# Refining a minibinder against an anti-anti-sigma factor

The target is the anti-anti-sigma factor of *Paraoerskovia marina*.

Target sequence: MKRVHYLGSRPGIVLREREGESVVELWGEIDISLRAEAGEVMSDAVERGLPVVLDTRKVAFMDSTGIAFLVQFVTLGRERGFSVALPDPPAAVVDVLEIVGVQGLFATGPRVIRRQSA

Starting binder sequence: SSSLKELIKKLEEISEKINEYFKAIEDMNDEELEEILEELKKELKGISKEELKKFIKLYVKRYERRGDPKVKEKVMKIIEFIN

A model of the two together, with the target as the first chain:
């Protein structure tokens, strides 16, 4: 049975393995209902130990718990020695980052999903 | 670091309390709304009024996307009360 990435209003978080990086995709409405899934993705990212790219382009809503997930990736990266980037965040994410005052924790410049950036 | 862990805990607390109270607001009359606003202020002692106002505005945007003007009006009353 094929995995369904998107069924309208169902939110999610998954880790997609890429060569040299872990792309963490978030979509839909991000709140506490995703805590278990976020924990599993965090564990997987730590196990891989590669640079993390937080792909939030399909996020429609994020509350303070959602930002806590993103901050937790940064904490893990600092503890375990991998970088964390948040390229091209949508307005729904930018608004919450500004409210919390943590824009400086994330690299929000151009998309860094491409494998070779040097 | 320990400061980021404290931030994470505070963010989780804020979301939990605000979301819980907003679910109760959807079917309330004005008198019930006033009572809940007073209780919310008491329960969120560790949150500034400014922080609370900012997070309430996020939930207004969420309800706007749902298209329910009754909920939006009540949330705007909350914002006015906090100001």

All structures and outcomes here are computed predictions, untested by experiment.

## 1. L11Q + K61E

Made on the starting binder, the first parent, L11Q + K61E is predicted to impair binding severely. L11, in helix 1, lies against target S64, I67, A68 and V100, while K61, in helix 3, forms a salt bridge with target D95. The design has no reliable pose. Burying a polar amide or bringing two acids together could be responsible.

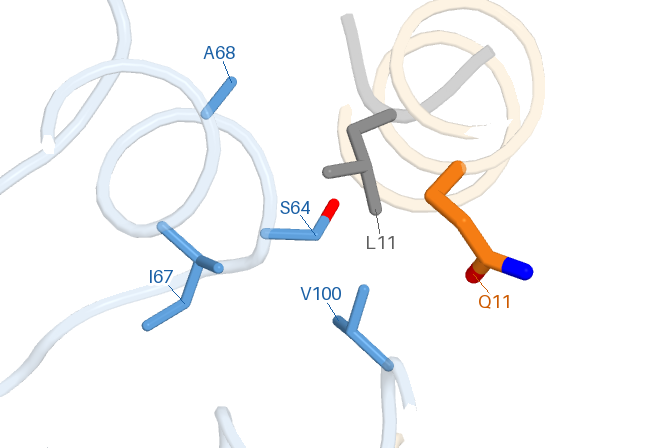
L11Q beside target S64, I67, A68 and V100, with the old side chain gray, the new one orange and target residues blue. In every panel, a dashed line is a polar contact in that particular model; the discussion ignores those that don't recur across predictions.

## 2. I14T

I14T, in helix 1, is predicted to impair binding. The isoleucine only grazes target S64, and the new design cannot be placed with confidence, so contacts explain little. Threonine may support the helix less well.

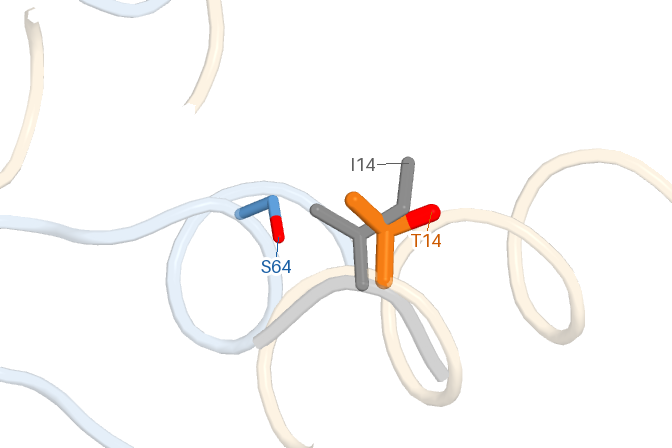
I14T next to target S64.

## 3. S15L

The helix 1 replacement S15L is predicted to impair binding greatly. Serine hydrogen-bonds to target D63 and T65 and shares a backbone hydrogen bond with S64. No dependable pose emerges with leucine, which may be too bulky for so close an approach.

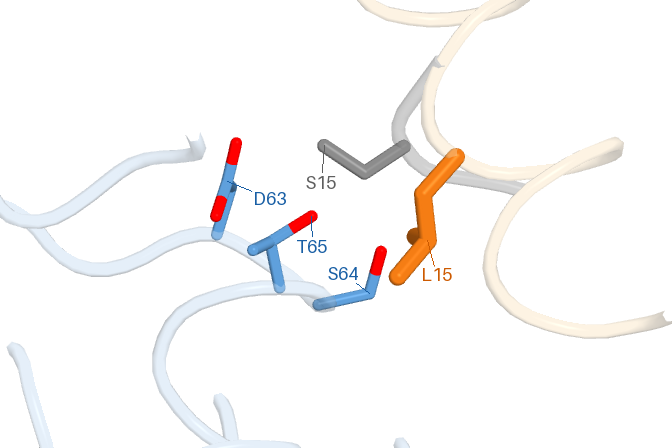
S15L laid onto the parent's pose, with target D63, S64 and T65.

## 4. R62G

Predicted binding is impaired by R62G. This helix 3 arginine rests on target F61 and forms salt bridges with the loop acids E29 and D31. The design's placement is uncertain, but glycine offers neither charge nor side-chain packing, a likely reason for the loss.

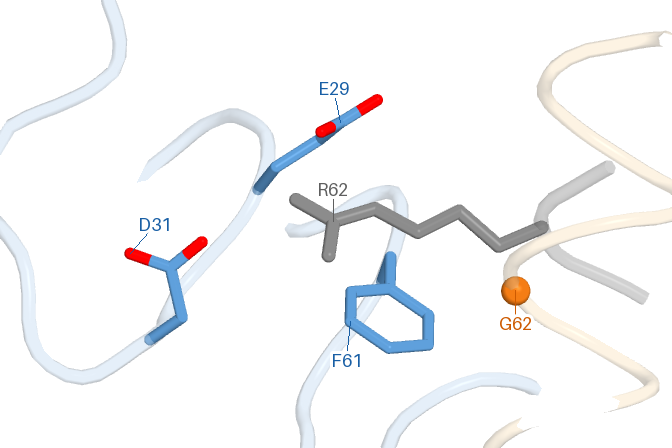
R62G facing target E29, D31 and F61.

## 5. L11M + I14V

Together, L11M + I14V are predicted to impair binding. The parent's L11 fits among target S64, I67, A68 and V100, with I14 at the edge of S64. Both replacements remain hydrophobic, yet no reliable pose results, suggesting that shape or helix stability also matters.

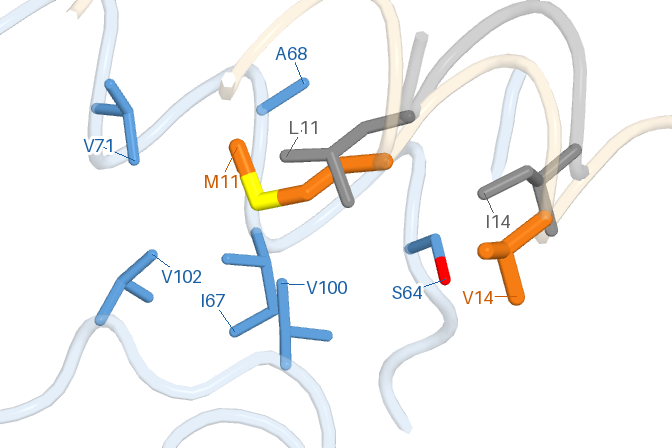
L11M + I14V near target S64, I67, A68 and V100.

## 6. L7R + L58M

L7R + L58M is expected to impair binding. L7 in helix 1 covers target V100, and L58 in helix 3 covers target V96 and I99. A charged arginine or a flexible methionine may suit this nonpolar patch less well, though there is no trustworthy pose to consult.

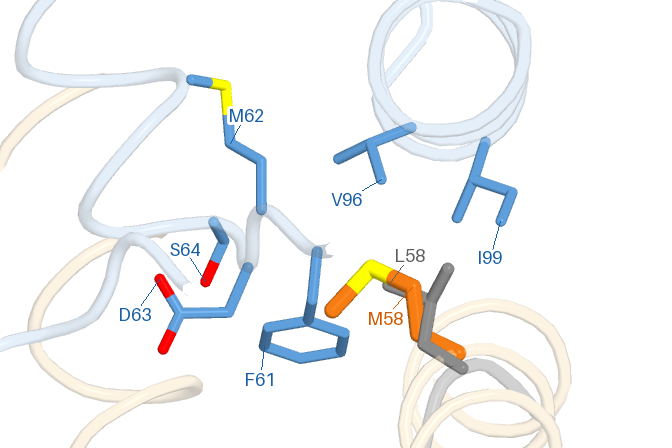
L58M with target F61, V96 and I99.

## 7. L4F + K61W

The aromatic pair L4F + K61W is predicted to impair binding. In the parent, L4 near the start of helix 1 touches target L105, and K61 pairs with target D95. The new arrangement is unresolved; added bulk and the missing positive charge are both plausible causes.

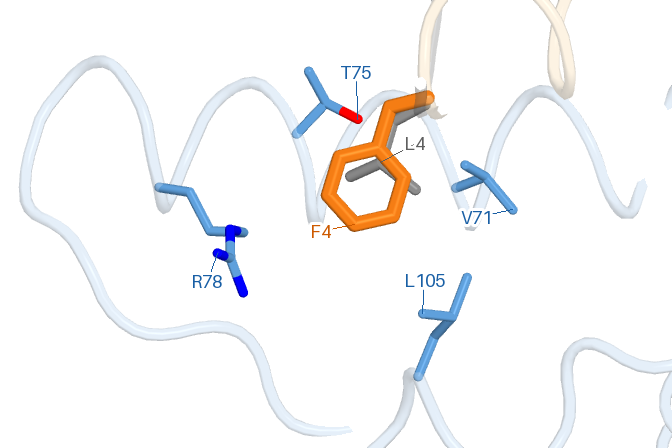
L4F near target V71, T75, R78 and L105.

## 8. L11K

L11K leaves predicted binding about unchanged, and the parent stays. Of leucine's partners, lysine retains only target V100. Elsewhere, binder I8 gains target A68 and binder E12 gains target T65, while other contacts lapse, including the salt bridge from binder K5 to target E79. Lysine's long hydrocarbon stem may partly stand in for leucine as the interface adjusts.

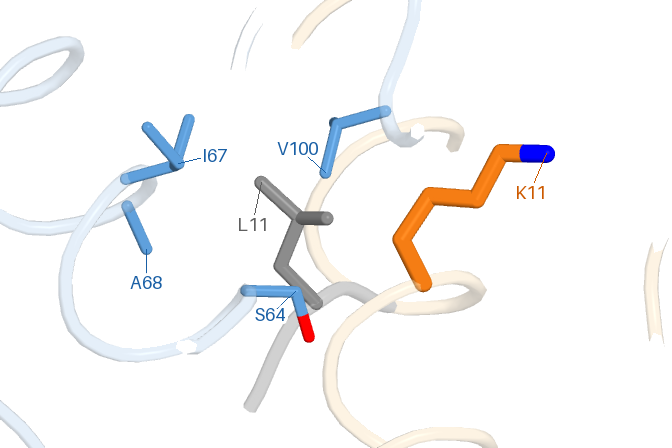
L11K among target S64, I67, A68 and V100.

## 9. S15G

S15G is predicted to improve binding, and this design becomes the parent. Glycine gives up the hydrogen bonds to target D63 and T65 but keeps the backbone bond with S64. Taken with S15L, this suggests that room to approach the target matters more here than side-chain hydrogen bonds.

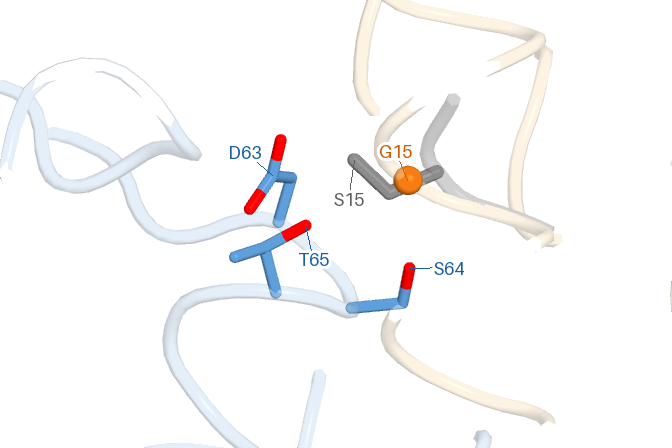
S15G opposite target D63, S64 and T65.

## 10. E12M + E51Q

E12M + E51Q is predicted to improve binding, and both replacements are carried forward. In helix 1, position 12 trades a hydrogen bond to target Q72 for packing against R35, T65, A68 and F69. In helix 3, E51 has no lasting contact, whereas Q51 brushes target I99 and V100. Methionine's reach across a partly nonpolar surface is an attractive explanation, but neither replacement is tested alone.

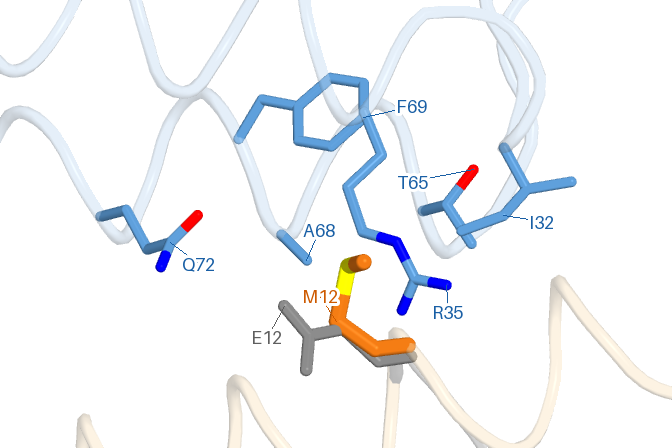
E12M with target R35, T65, A68, F69 and Q72.

## 11. R62A + R66Q

With R62A + R66Q, modelled binding is impaired. Both arginines form salt bridges with target E29, and R62 also engages target D31. Afterwards, A62 touches target Y6 and F61, and Q66 touches target V4. This packing apparently cannot make up for lost charge pairing, in keeping with R62G.

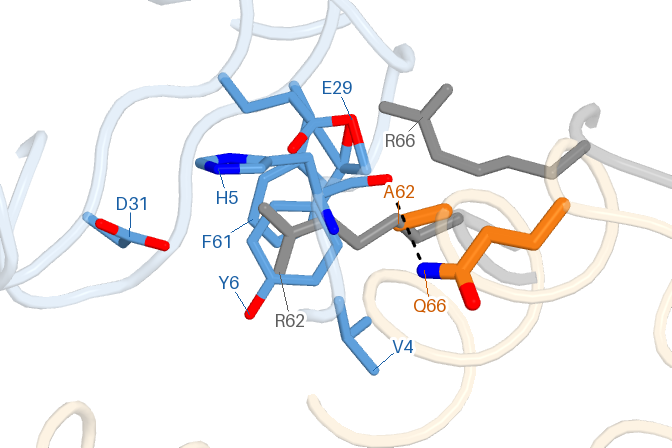
R62A + R66Q near target V4, Y6, E29, D31 and F61.

## 12. L11I

L11I is predicted to impair binding. Isoleucine keeps target A68, V100 and the backbone bond with S64, but its packing shifts from S64 to I67. Binder L7 loses target V100, and binder M12 loses target R35, which instead pairs with binder E16. Branching next to the backbone may disturb the fit of neighboring side chains.

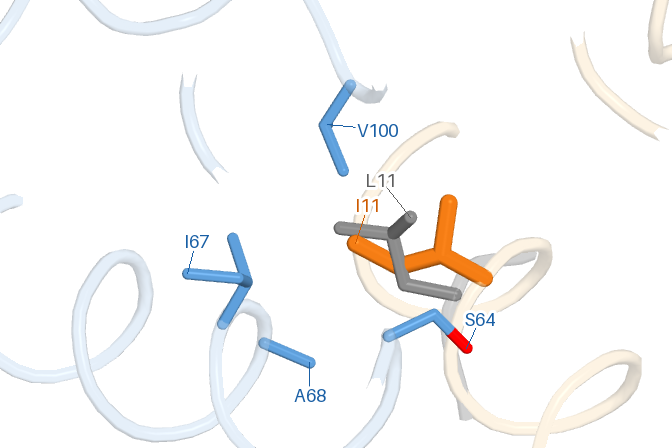
L11I against target S64, I67, A68 and V100.

## 13. I8F + G15A

Enlarging two helix 1 residues with I8F + G15A is predicted to impair binding. I8 sits on target V71 and Q72, whereas F8 sits on A68 and Q72. A15 adds a contact with target T65, and binder M12 parts from target F69. Either larger side chain could nudge the helix out of place.

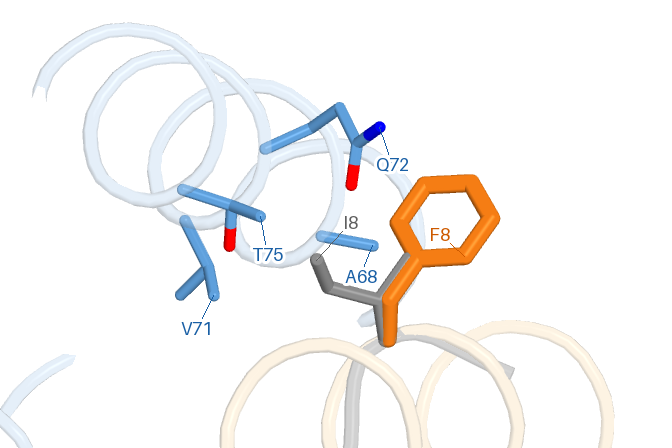
I8F beside target A68, V71, Q72 and T75.

## 14. K54R + D68E

K54R + D68E is predicted to improve binding greatly, giving a new parent. In helix 3, R54 lies on target I99 just as lysine does, and binder loop position 68 has no persistent contact before or after. Over in helix 1, E16 gains a salt bridge with target R35, and N19 a hydrogen bond to target D63. The benefit may be indirect, since contacts at the replaced positions do not explain it.

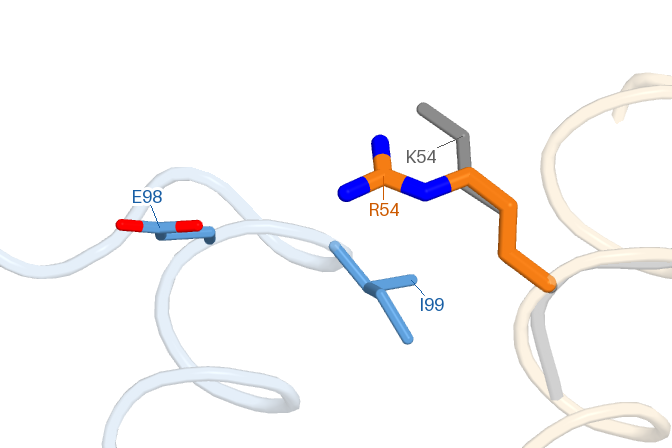
K54R alongside target E98 and I99.

## 15. I8L + L11P

I8L + L11P sharply impairs predicted binding. Position 8 keeps target V71 but exchanges Q72 for V102. Position 11 loses target S64 and A68, retaining only V100. Binder K5, M12 and N19 also lose contacts. Proline lacks the amide hydrogen a helix needs and may distort helix 1, although I8L could contribute.

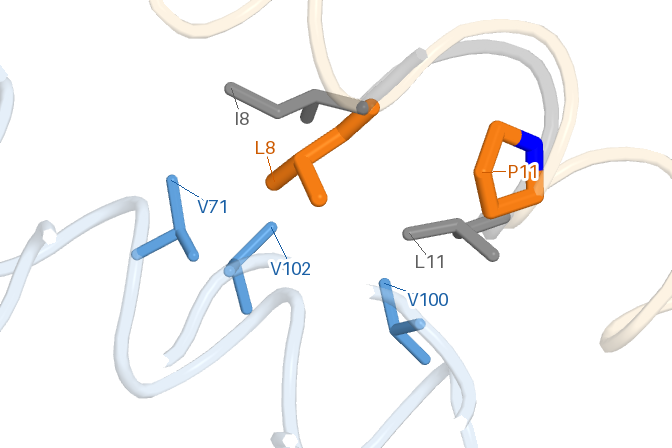
I8L + L11P with target V71, V100 and V102, the old binder laid onto the new pose.

## 16. L58V

L58V is predicted to impair binding severely. Valine keeps target V96 but meets F61 in place of I99. Binder L11 gains target I67, while binder N19 loses its hydrogen bond to target D63. The shorter, branched side chain may seat helix 3 differently, at a cost in this sequence context.

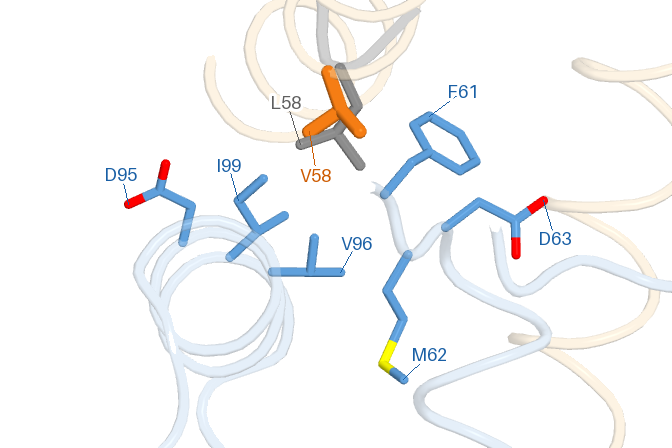
L58V near target F61, D63, V96 and I99.

## 17. K10I + L58V

For K10I + L58V, predicted binding is about level with the parent, which is retained. V58 again touches target F61 and V96, and helix 1 position 10 has no stable contact as either residue. This time binder N19 keeps its bond, while binder Q51 loses one to the backbone of target I99. K10I thus appears to offset L58V, by a route the contacts do not reveal.

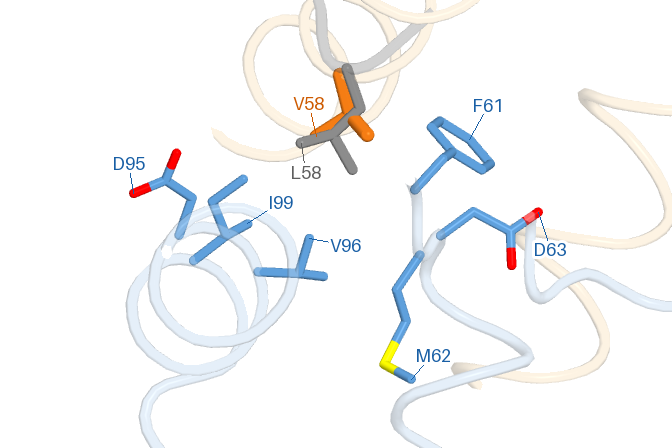
L58V in the paired design, with target F61, V96 and I99.

## 18. G15L

G15L is expected to impair binding greatly. Glycine shares a backbone hydrogen bond with target S64, and leucine leaves the binder without a convincing pose. As with S15L, crowding against target D63 to T65 is the likely cause.

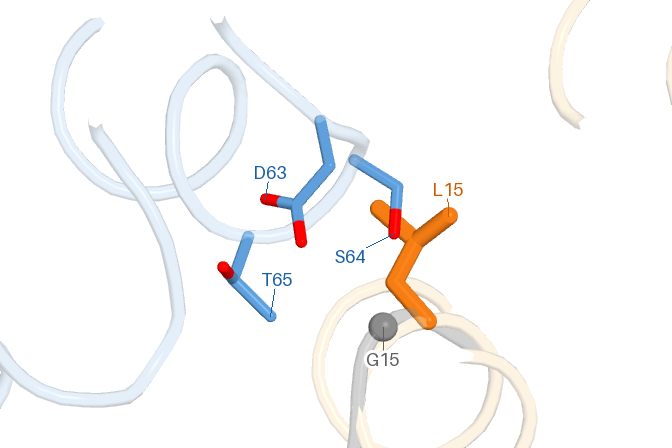
G15L laid onto the parent's pose, with target D63, S64 and T65.

## 19. G15L + F55L

G15L + F55L is predicted to impair binding severely. In the parent, G15 meets target S64, and F55 in helix 3 spans target S64, I99 and V100. The design cannot be positioned reliably. Because G15L alone is so damaging, the effect of F55L remains unknown.

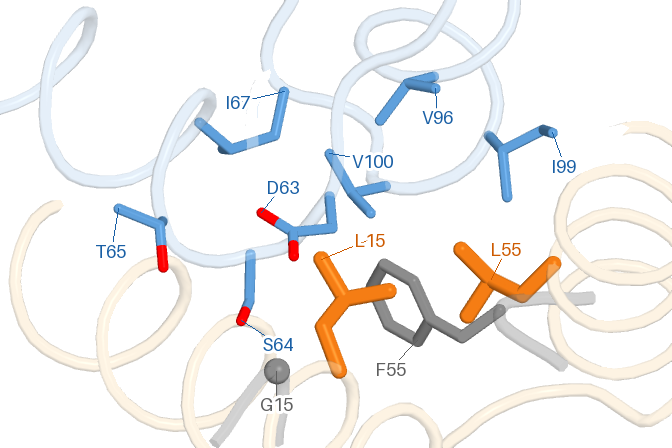
G15L + F55L near target D63, S64, T65, I99 and V100.

## The resulting binder

The best design is design 14, which carries E12M + S15G + E51Q + K54R + D68E. It is predicted to bind far better than the starting binder, with a confidently modelled interface.

Final sequence: SSSLKELIKKLMEIGEKINEYFKAIEDMNDEELEEILEELKKELKGISKEQLKRFIKLYVKRYERRGEPKVKEKVMKIIEFIN

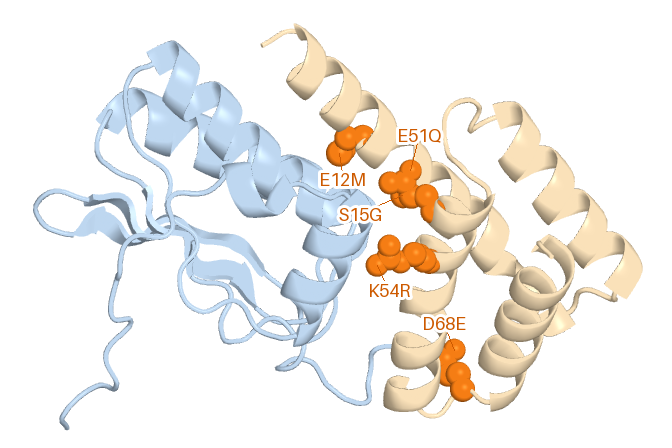
The final complex, with the target pale blue, the binder pale orange and side chains that differ from the start as orange spheres.

## What this target wants from a binder

The predictions favor a hydrophobic face built from two helices. In helix 1, L4, L7, I8 and L11 cover target A68, V71, V100 and L105, and M12 reaches target I32 and F69. In helix 3, F55 and L58 cover target V96, I99 and V100. Nothing tried surpasses leucine at binder positions 11 and 58, although lysine is tolerated at 11, as is valine at 58 alongside K10I. At binder position 15, facing target S64, glycine does best.

Around this core, the predictions favor complementary polar groups: binder arginines 62, 65 and 66 toward target E29, with R62 also reaching target D31; binder K5 and E16 toward target E79 and R35, respectively; and binder N19 and Y59 toward target D63. The pairs E12M + E51Q and K54R + D68E are best kept intact, since their members' separate effects are unknown.

They argue against bulk at position 15, removal of R62, threonine at 14 and probably proline within helix 1. Even conservative replacements such as L11I, or L58V alone, impair predicted binding, so hydrophobic side chains here should not be treated as interchangeable.